# Mutating a nanobody against a tRNA methyltransferase

The target was a tRNA methyltransferase from Bacillaceae, possibly a single domain of it.

Target sequence: MKLFETIINMKLNRITTSELLSFSRQQGITLSNTEADHIVALLKGKSVNIFEQTERAKLLVQIEKIIGSERAKHIEQLFYSLTGN

Starting nanobody, numbered sequentially along the chain: QVQLVESGGALVQPGGSLRLSCAASGFTSSILAYRWYRQAPGKEREWVAGMVFGGSVISYEDSVKGRFTISRDDARNTVYLQMNSLKPEDTAVYYCNVGYRGTYWGQGTQVTVSS

Predicted starting complex, target first:
Amino acid sequence: MKLFETIINMKLNRITTSELLSFSRQQGITLSNTEADHIVALLKGKSVNIFEQTERAKLLVQIEKIIGSERAKHIEQLFYSLTGN
Amino acid sequence: QVQLVESGGALVQPGGSLRLSCAASGFTSSILAYRWYRQAPGKEREWVAGMVFGGSVISYEDSVKGRFTISRDDARNTVYLQMNSLKPEDTAVYYCNVGYRGTYWGQGTQVTVSS
Repeated sequence: MKLFETIINMKLNRITTSELLSFSRQQGITLSNTEADHIVALLKGKSVNIFEQTERAKLLVQIEKIIGSERAKHIEQLFYSLTGN
Repeated sequence: QVQLVESGGALVQPGGSLRLSCAASGFTSSILAYRWYRQAPGKEREWVAGMVFGGSVISYEDSVKGRFTISRDDARNTVYLQMNSLKPEDTAVYYCNVGYRGTYWGQGTQVTVSS
């Protein structure tokens, strides 16, 4: 379990804009290039632990400022689905 | 309506192999995460293997690493668990778990490794 979470966090820490655009489209979330660039800036090199509740909440607040509440709620659901709970 | 159906569980000899399947239906876009869990009699359910972000992240629990392989068929929304070099300690009900705007569980398939 802990190793799986670490690997996911490492993937997000190295994420590129093109990867985020591809992933979001696969999940039914449309992002502009500018929106994706801004989200990548919140993740790449920041070592965010999305499995830690406080870090996840802070990230989601910043994401909401970029893409609005509806799409941010979708992303919150995706983060939750990664927990396996 | 989202549904998961596991299959492929059987009785096998130690050292044998099995392939489990989990067919997912009722999803309207790509599934984010595929996971396999197992629960042995009298024990808590434990994570076995996971595949996330379309396969760009794949990971295994230490005791199955090198013996089990998770894979998928995107066209059919089906995930597989190839289990090789099976040991009696692998005896469990194996559950498919899918992450897609929430989490979903299958009903499980029994794997028994015994001589």

All structures and binding outcomes described here were computed rather than measured.

## Serine 59 to valine, threonine 103 to aspartate

In the starting nanobody, the first parent sequence, Ser59 in CDR2 rested against target Phe4. Thr103 in CDR3 touched target Ser81, Gly84 and Asn85, hydrogen-bonding to the Asn85 backbone. Mutating both was predicted to be deleterious, and the parent was kept. No reliable complex emerged to explain the loss.

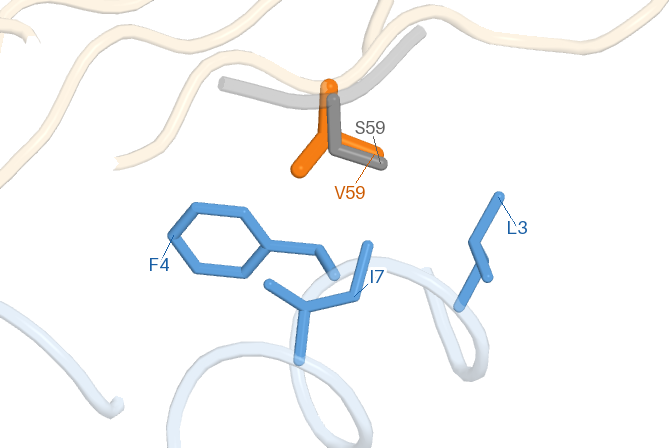
Serine 59 to valine near target Leu3, Phe4 and Ile7, with the old side chain gray, the new one orange and target residues blue. Each close-up shows one of several predicted models, with close polar atoms joined by dashes; only those that persist from model to model count as bonds in the text.

## Phenylalanine 53 to tyrosine, arginine 101 to threonine

The binder's Phe53 (CDR2) lay against target Ile8, Lys11 and Phe23, while its Arg101 (CDR3) touched target His74 and hydrogen-bonded to the Gln27 backbone. Predicted affinity was lower for this mutant. Its placement was uncertain, but tyrosine may have brought a hydroxyl into largely nonpolar surroundings, and threonine lacks arginine's reach.

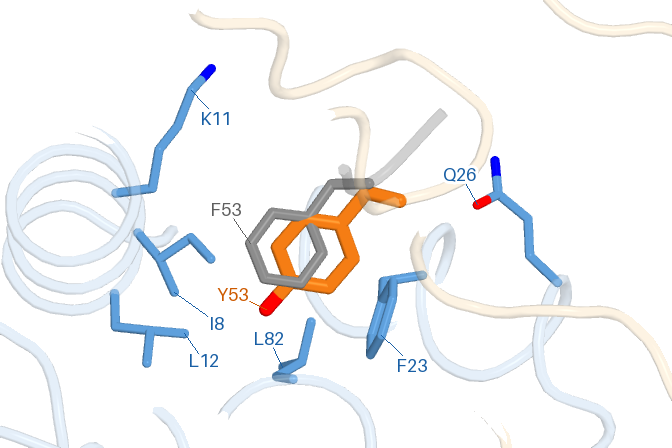
Phenylalanine 53 to tyrosine among target Ile8, Lys11, Leu12 and Phe23.

## Leucine 32 to methionine, serine 56 to aspartate

Leu32 in CDR1 contacted target Gln27, Leu78 and Leu82, and Ser56 in CDR2 grazed target Lys11. The mutations were predicted to be neutral and were not adopted. Met32 additionally reached target Phe23 and Ser81, and Asp56 formed a salt bridge with Lys11. The cost of ordering flexible side chains and stripping water from charges may have offset these gains.

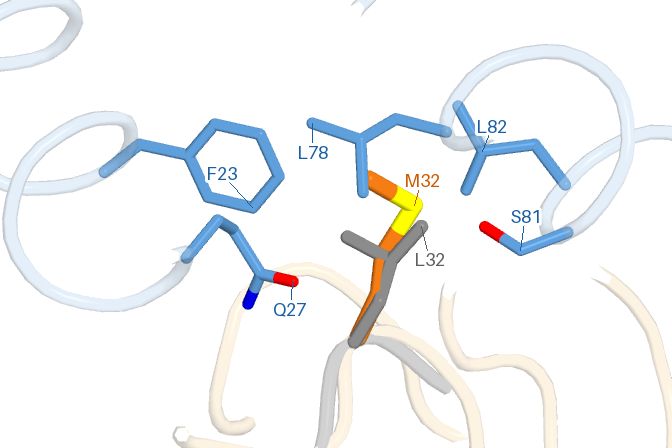
Leucine 32 to methionine beside target Phe23, Gln27, Leu78 and Leu82.

## Leucine 32 to methionine, glycine 50 to aspartate

Methionine again replaced the leucine facing target Gln27, Leu78 and Leu82, now alongside a mutation of CDR2's Gly50, which skimmed target Phe4. This mutant was expected to be a weaker binder and had no dependable pose. Since Met32 had been tolerated before, the likelier cause was Asp50, a charge introduced beside a hydrophobic ring.

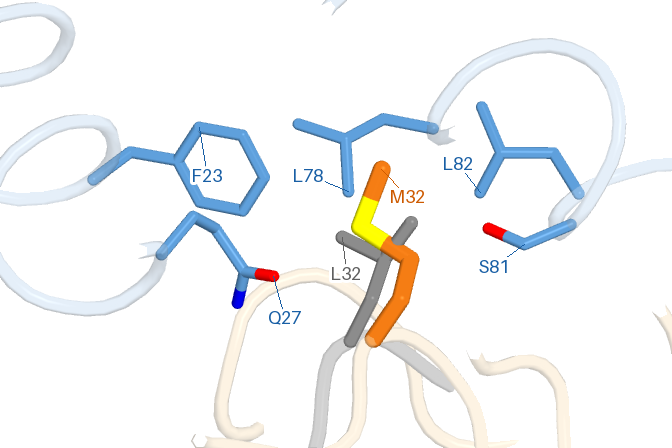
Leucine 32 to methionine, with target Gln27, Leu78, Ser81 and Leu82.

## Arginine 35 to methionine, valine 52 to tyrosine

Arg35 in CDR1 touched target Phe4 and hydrogen-bonded to the backbone of Ser81 and Leu82. Val52 in CDR2 sat against target Phe4, Ile8 and Leu82. The pair was predicted to be beneficial, and this mutant became the parent sequence.

Tyr52 kept valine's partners, whereas Met35 only brushed Ser81 and Leu82, and binder Ser59 lost its packing against Phe4. The larger ring may have covered the hydrophobic patch well enough to outweigh the lost hydrogen bonds, though neither mutation was tested alone.

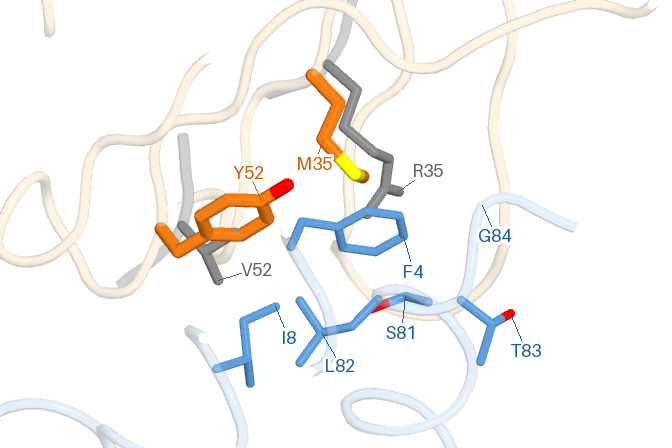
Valine 52 to tyrosine and arginine 35 to methionine, facing target Phe4, Ile8, Ser81 and Leu82.

## Serine 56 to valine, glycine 99 to serine

In the new parent, Ser56 lightly touched target Lys11 and Phe23, and Gly99 in CDR3 just reached target Ser81. The mutations lowered predicted affinity. Val56 met target Glu19 and Phe23, and Ser99 hydrogen-bonded to the target's Leu82 backbone, but the nanobody shifted. Although other contacts formed, binder Leu32, Trp47 and Arg101 left target Gln27, Phe4 and His74, respectively, apparently a poor exchange.

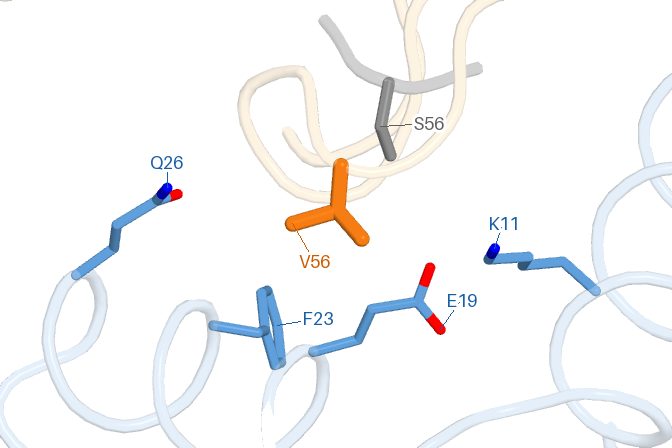
Serine 56 to valine near target Lys11, Glu19 and Phe23.

## Phenylalanine 53 to isoleucine, glycine 54 to leucine

Binder Phe53 nestled among target Ile8, Lys11 and Phe23, and its CDR2 neighbor Gly54 grazed target Gln26. Predicted affinity was far lower once both were replaced, and the binding geometry was unresolved. Branched isoleucine may have substituted poorly for a flat ring, or the loop may have missed glycine's flexibility.

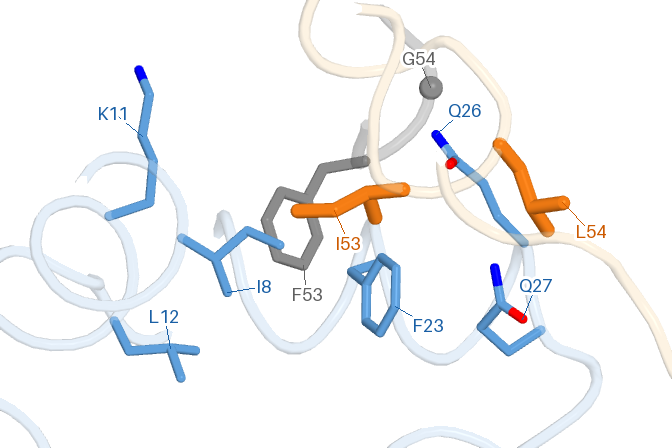
Phenylalanine 53 to isoleucine and glycine 54 to leucine, with target Ile8, Lys11, Phe23 and Gln26.

## Glycine 99 to tyrosine, tyrosine 100 to phenylalanine

These CDR3 residues made only glancing contacts, Gly99 with target Ser81 and Tyr100 with target Leu78 and Ser81. The mutant was expected to be a much weaker binder. It could not be placed reliably, but a bulky ring replacing glycine could have crowded the target helix or distorted the loop.

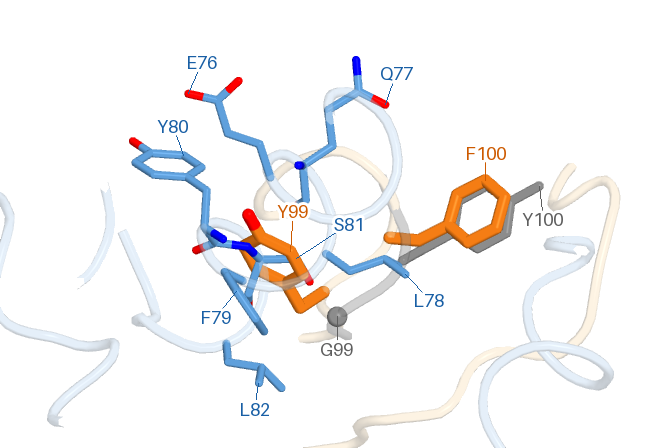
Glycine 99 to tyrosine and tyrosine 100 to phenylalanine, overlaid on the parent's pose near target Leu78, Ser81 and Leu82.

## Phenylalanine 53 to methionine, glycine 54 to arginine

This mutant also altered the CDR2 ring contacting target Ile8, Lys11 and Phe23, and the glycine bordering target Gln26. The combination was predicted to be strongly deleterious and yielded no trustworthy structure. Methionine, like isoleucine, is hydrophobic, so that property alone may not suffice at position 53, although arginine's bulk and charge could also have been responsible.

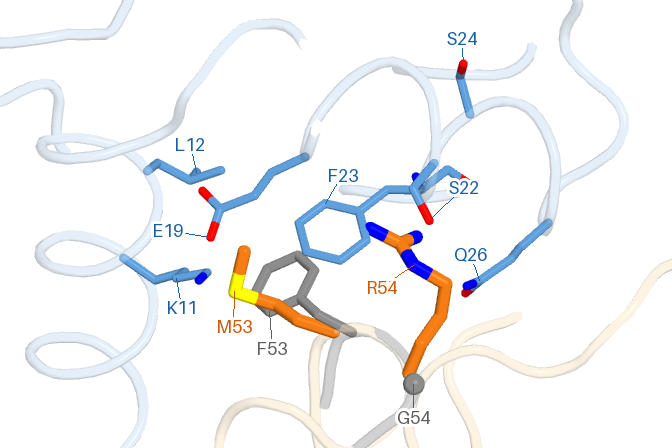
Phenylalanine 53 to methionine and glycine 54 to arginine, superimposed on the parent's pose beside target Lys11, Glu19, Phe23 and Gln26.

## Leucine 32 to tyrosine, phenylalanine 53 to tyrosine

Binder Leu32 leaned on target Gln27, Leu78 and Leu82, and binder Phe53 on target Ile8, Lys11 and Phe23. With tyrosine at both sites, predicted affinity was much lower. The new contacts could not be established. Burying a hydroxyl without a hydrogen-bond partner is costly, which might account for both mutants containing Tyr53.

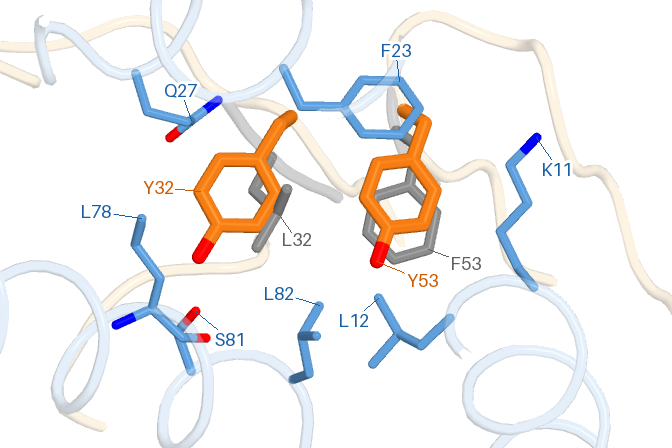
Leucine 32 to tyrosine and phenylalanine 53 to tyrosine, set on the parent's pose with target Lys11, Phe23, Leu78 and Leu82.

## Leucine 32 to phenylalanine, threonine 103 to serine

The parent's Leu32 met target Gln27, Leu78 and Leu82. Its Thr103 touched target Gly84 and Asn85 and hydrogen-bonded to the latter's backbone. This mutant was expected to be a much stronger binder and became the parent sequence.

Phe32 retained leucine's partners, and Ser103 kept the hydrogen bond without the packing. Elsewhere, binder Phe53 reached target Leu12, Arg101 hydrogen-bonded to target Gln77, and framework Trp105 bonded to the Asn85 backbone. A nonpolar ring plausibly filled the space better while the smaller serine let its neighbors settle, but their contributions were not separated.

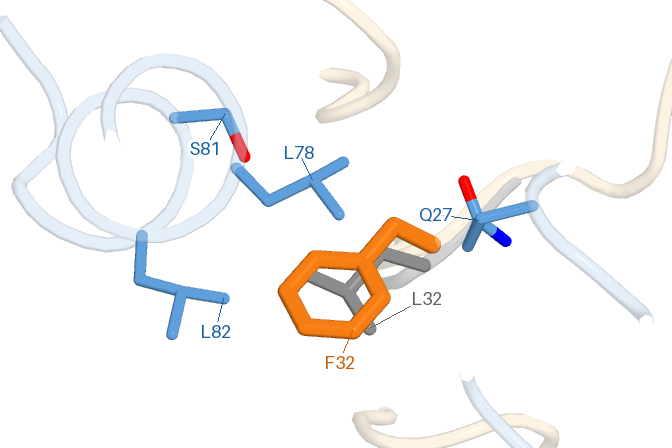
Leucine 32 to phenylalanine against target Gln27, Leu78, Ser81 and Leu82.

## Asparagine 97 to tyrosine, arginine 101 to threonine

Within CDR3, Asn97 skimmed target Ser81 and Gly84, while Arg101 now hydrogen-bonded to target His74 and Gln77. Replacing them was predicted to be highly deleterious. Tyr97 packed against Ser81 and Gly84 and bonded to the Ser81 backbone, but Thr101 merely touched His74. Framework Tyr37 and Trp105 also lost their hold on the target's Gly84–Asn85 tail. These losses probably outweighed what tyrosine added.

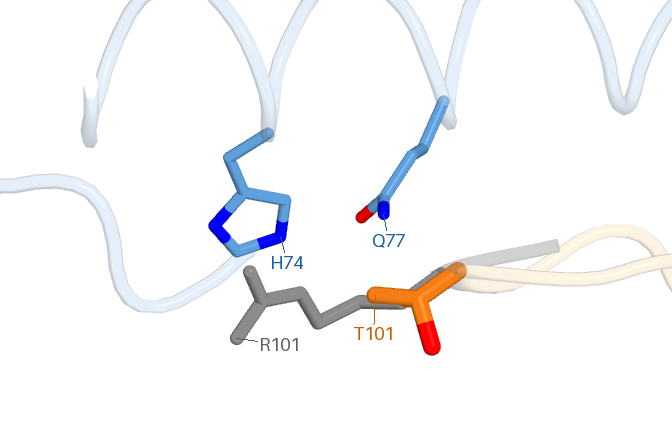
Arginine 101 to threonine beside target His74 and Gln77.

## Methionine 35 to arginine, glycine 54 to leucine

Binder Met35 had only faint contact with target Ser81 and Leu82, as did Gly54 with target Gln26. Predicted affinity was essentially unchanged by the mutations, so the parent stayed. Arg35 recovered its hydrogen bonds to the target backbone, and Leu54 lay against target Phe23 and Gln26, while Arg101 lost its bond to His74. Leucine's tolerance here suggested that losing Phe53 had been the main problem when Ile53 and Leu54 were paired.

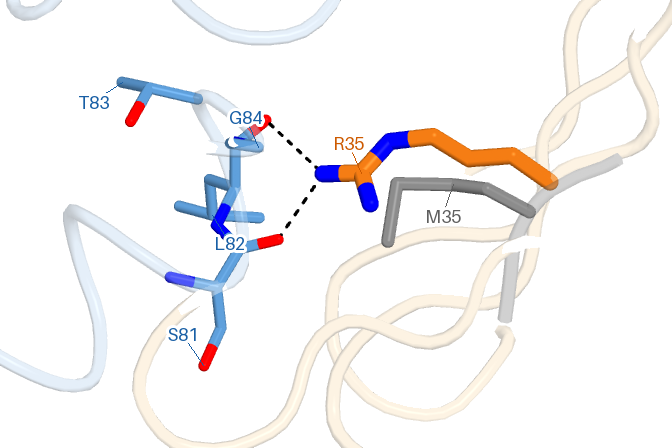
Methionine 35 to arginine near target Ser81, Leu82, Thr83 and Gly84.

## Tyrosine 52 to proline, arginine 101 to tyrosine

The nanobody's Tyr52 covered target Phe4, Ile8 and Leu82, and its Arg101 bonded to target His74 and Gln77. A far weaker binder was expected from these mutations, and no convincing complex was obtained. Proline removes the aromatic surface and restricts the backbone, while tyrosine probably could not reproduce arginine's hydrogen bonding.

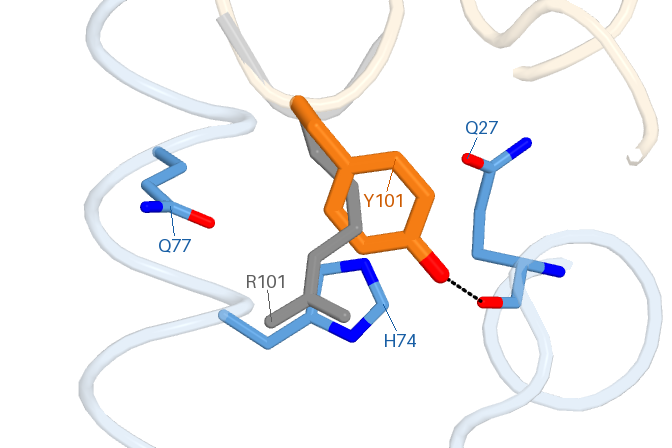
Arginine 101 to tyrosine, with target Gln27, His74 and Gln77.

## Tyrosine 52 to tryptophan, serine 59 to leucine

In CDR2, Tyr52 rested on target Phe4, Ile8 and Leu82, and Ser59 brushed target Leu3 and Ile7. The mutant's predicted affinity was far lower. Trp52 kept the same partners and Leu59 contacted target Phe4 and Ile7, yet binder Tyr37 left target Gly84, and the hydrogen bonds from Arg101 to target Gln77 and Trp105 to target Asn85 disappeared. Extra bulk on one side may have loosened the other.

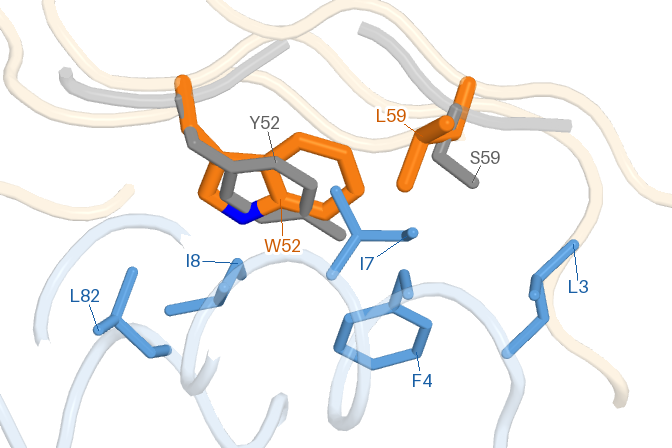
Tyrosine 52 to tryptophan and serine 59 to leucine, facing target Phe4, Ile7, Ile8 and Leu82.

## Phenylalanine 32 to tryptophan, valine 57 to asparagine

Binder Phe32 contacted target Gln27, Leu78 and Leu82, and Val57 in CDR2 touched target Lys11. Together the mutations were predicted to be strongly deleterious. Trp32 additionally reached target Phe79, Asn57 switched to target Ile7, and CDR1's Ser30 stopped packing against target Gln26. Tryptophan may have been too large, or asparagine too polar for its neighbor, but the contacts did not clearly explain so large a drop.

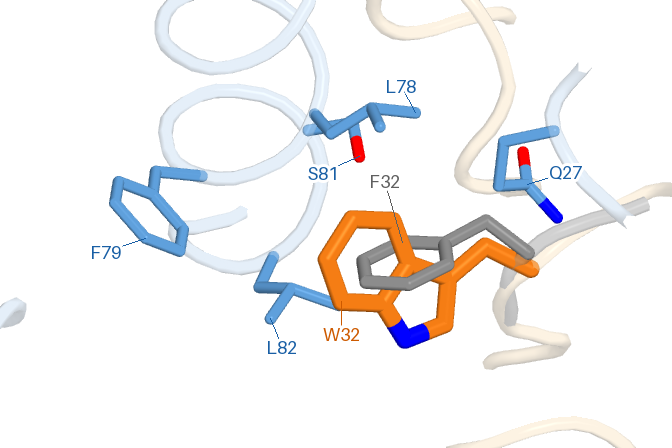
Phenylalanine 32 to tryptophan among target Gln27, Leu78, Phe79 and Leu82.

## Serine 59 to tryptophan, serine 103 to glutamate

The parent's Ser59 sat at the fringe of target Leu3 and Ile7, and its Ser103 hydrogen-bonded to the backbone of target Asn85. This mutant was expected to bind much more weakly, and its orientation remained unclear. As with valine and aspartate earlier, a hydrophobic residue at 59 combined with an acid at 103 seemed unsuitable.

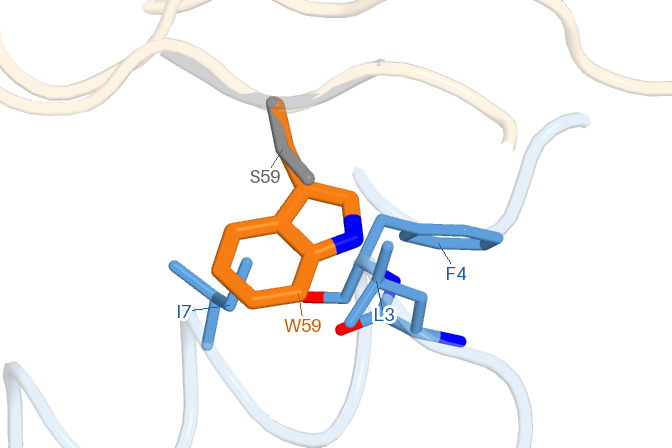
Serine 59 to tryptophan, overlaid on the parent's pose near target Leu3, Phe4 and Ile7.

## Tyrosine 52 to tryptophan, phenylalanine 53 to tryptophan

These adjacent CDR2 rings together covered target Phe4, Ile8, Lys11, Leu12, Phe23 and Leu82. Enlarging both sharply lowered predicted affinity, and the parent was retained. Without a credible pose the cause was uncertain, though crowding would fit both mutants containing Trp52.

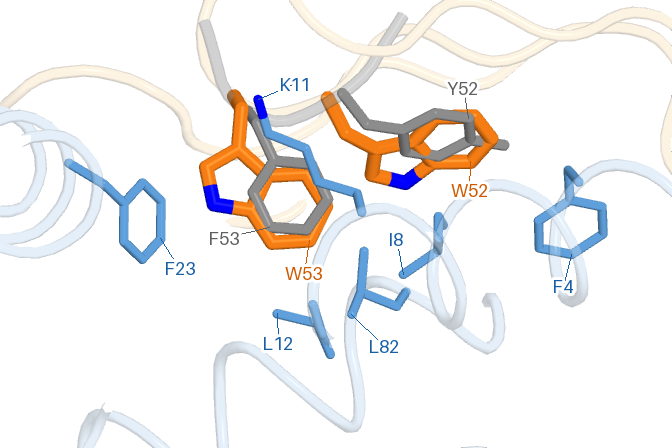
Tyrosine 52 to tryptophan and phenylalanine 53 to tryptophan, with target Phe4, Ile8, Lys11 and Phe23.

## The final design and what the predictions favor

The best design carried leucine 32 to phenylalanine, arginine 35 to methionine, valine 52 to tyrosine and threonine 103 to serine. Its predicted affinity was far higher than the starting nanobody's, and its interface was modelled with confidence.

Final sequence: QVQLVESGGALVQPGGSLRLSCAASGFTSSIFAYMWYRQAPGKEREWVAGMYFGGSVISYEDSVKGRFTISRDDARNTVYLQMNSLKPEDTAVYYCNVGYRGSYWGQGTQVTVSS

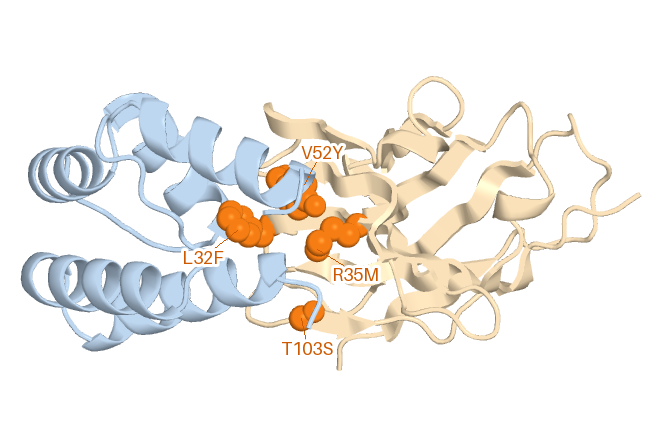
The whole final complex, with the target pale blue, the binder pale orange and side chains that differ from the start as orange spheres.

The predictions favored an aromatic core on the binder: Phe32 against target Gln27, Leu78 and Leu82, Tyr52 against target Phe4, Ile8 and Leu82, and Phe53 against target Ile8, Lys11, Leu12 and Phe23. Binder Trp47 and Val57 added nonpolar packing on Phe4 and Lys11, respectively.

Hydrogen bonds surrounded this core. Binder Ser30 held the backbone of target Gln26 and Gln27, and the long Arg101 reached target His74 and Gln77. The small Ser103 joined Trp105 in bonding to the backbone of target Asn85, with Tyr37 resting on the adjacent Gly84. Position 35 accommodated methionine or arginine.

Because mutations came in pairs, individual preferences remained inferences. With that caution, the predictions favored keeping Phe53 and Arg101 and avoiding tryptophan at 32 or 52, acids at 50 or 103, and larger residues at 59 or 99. Added contacts were a poor guide when they came at the expense of existing ones.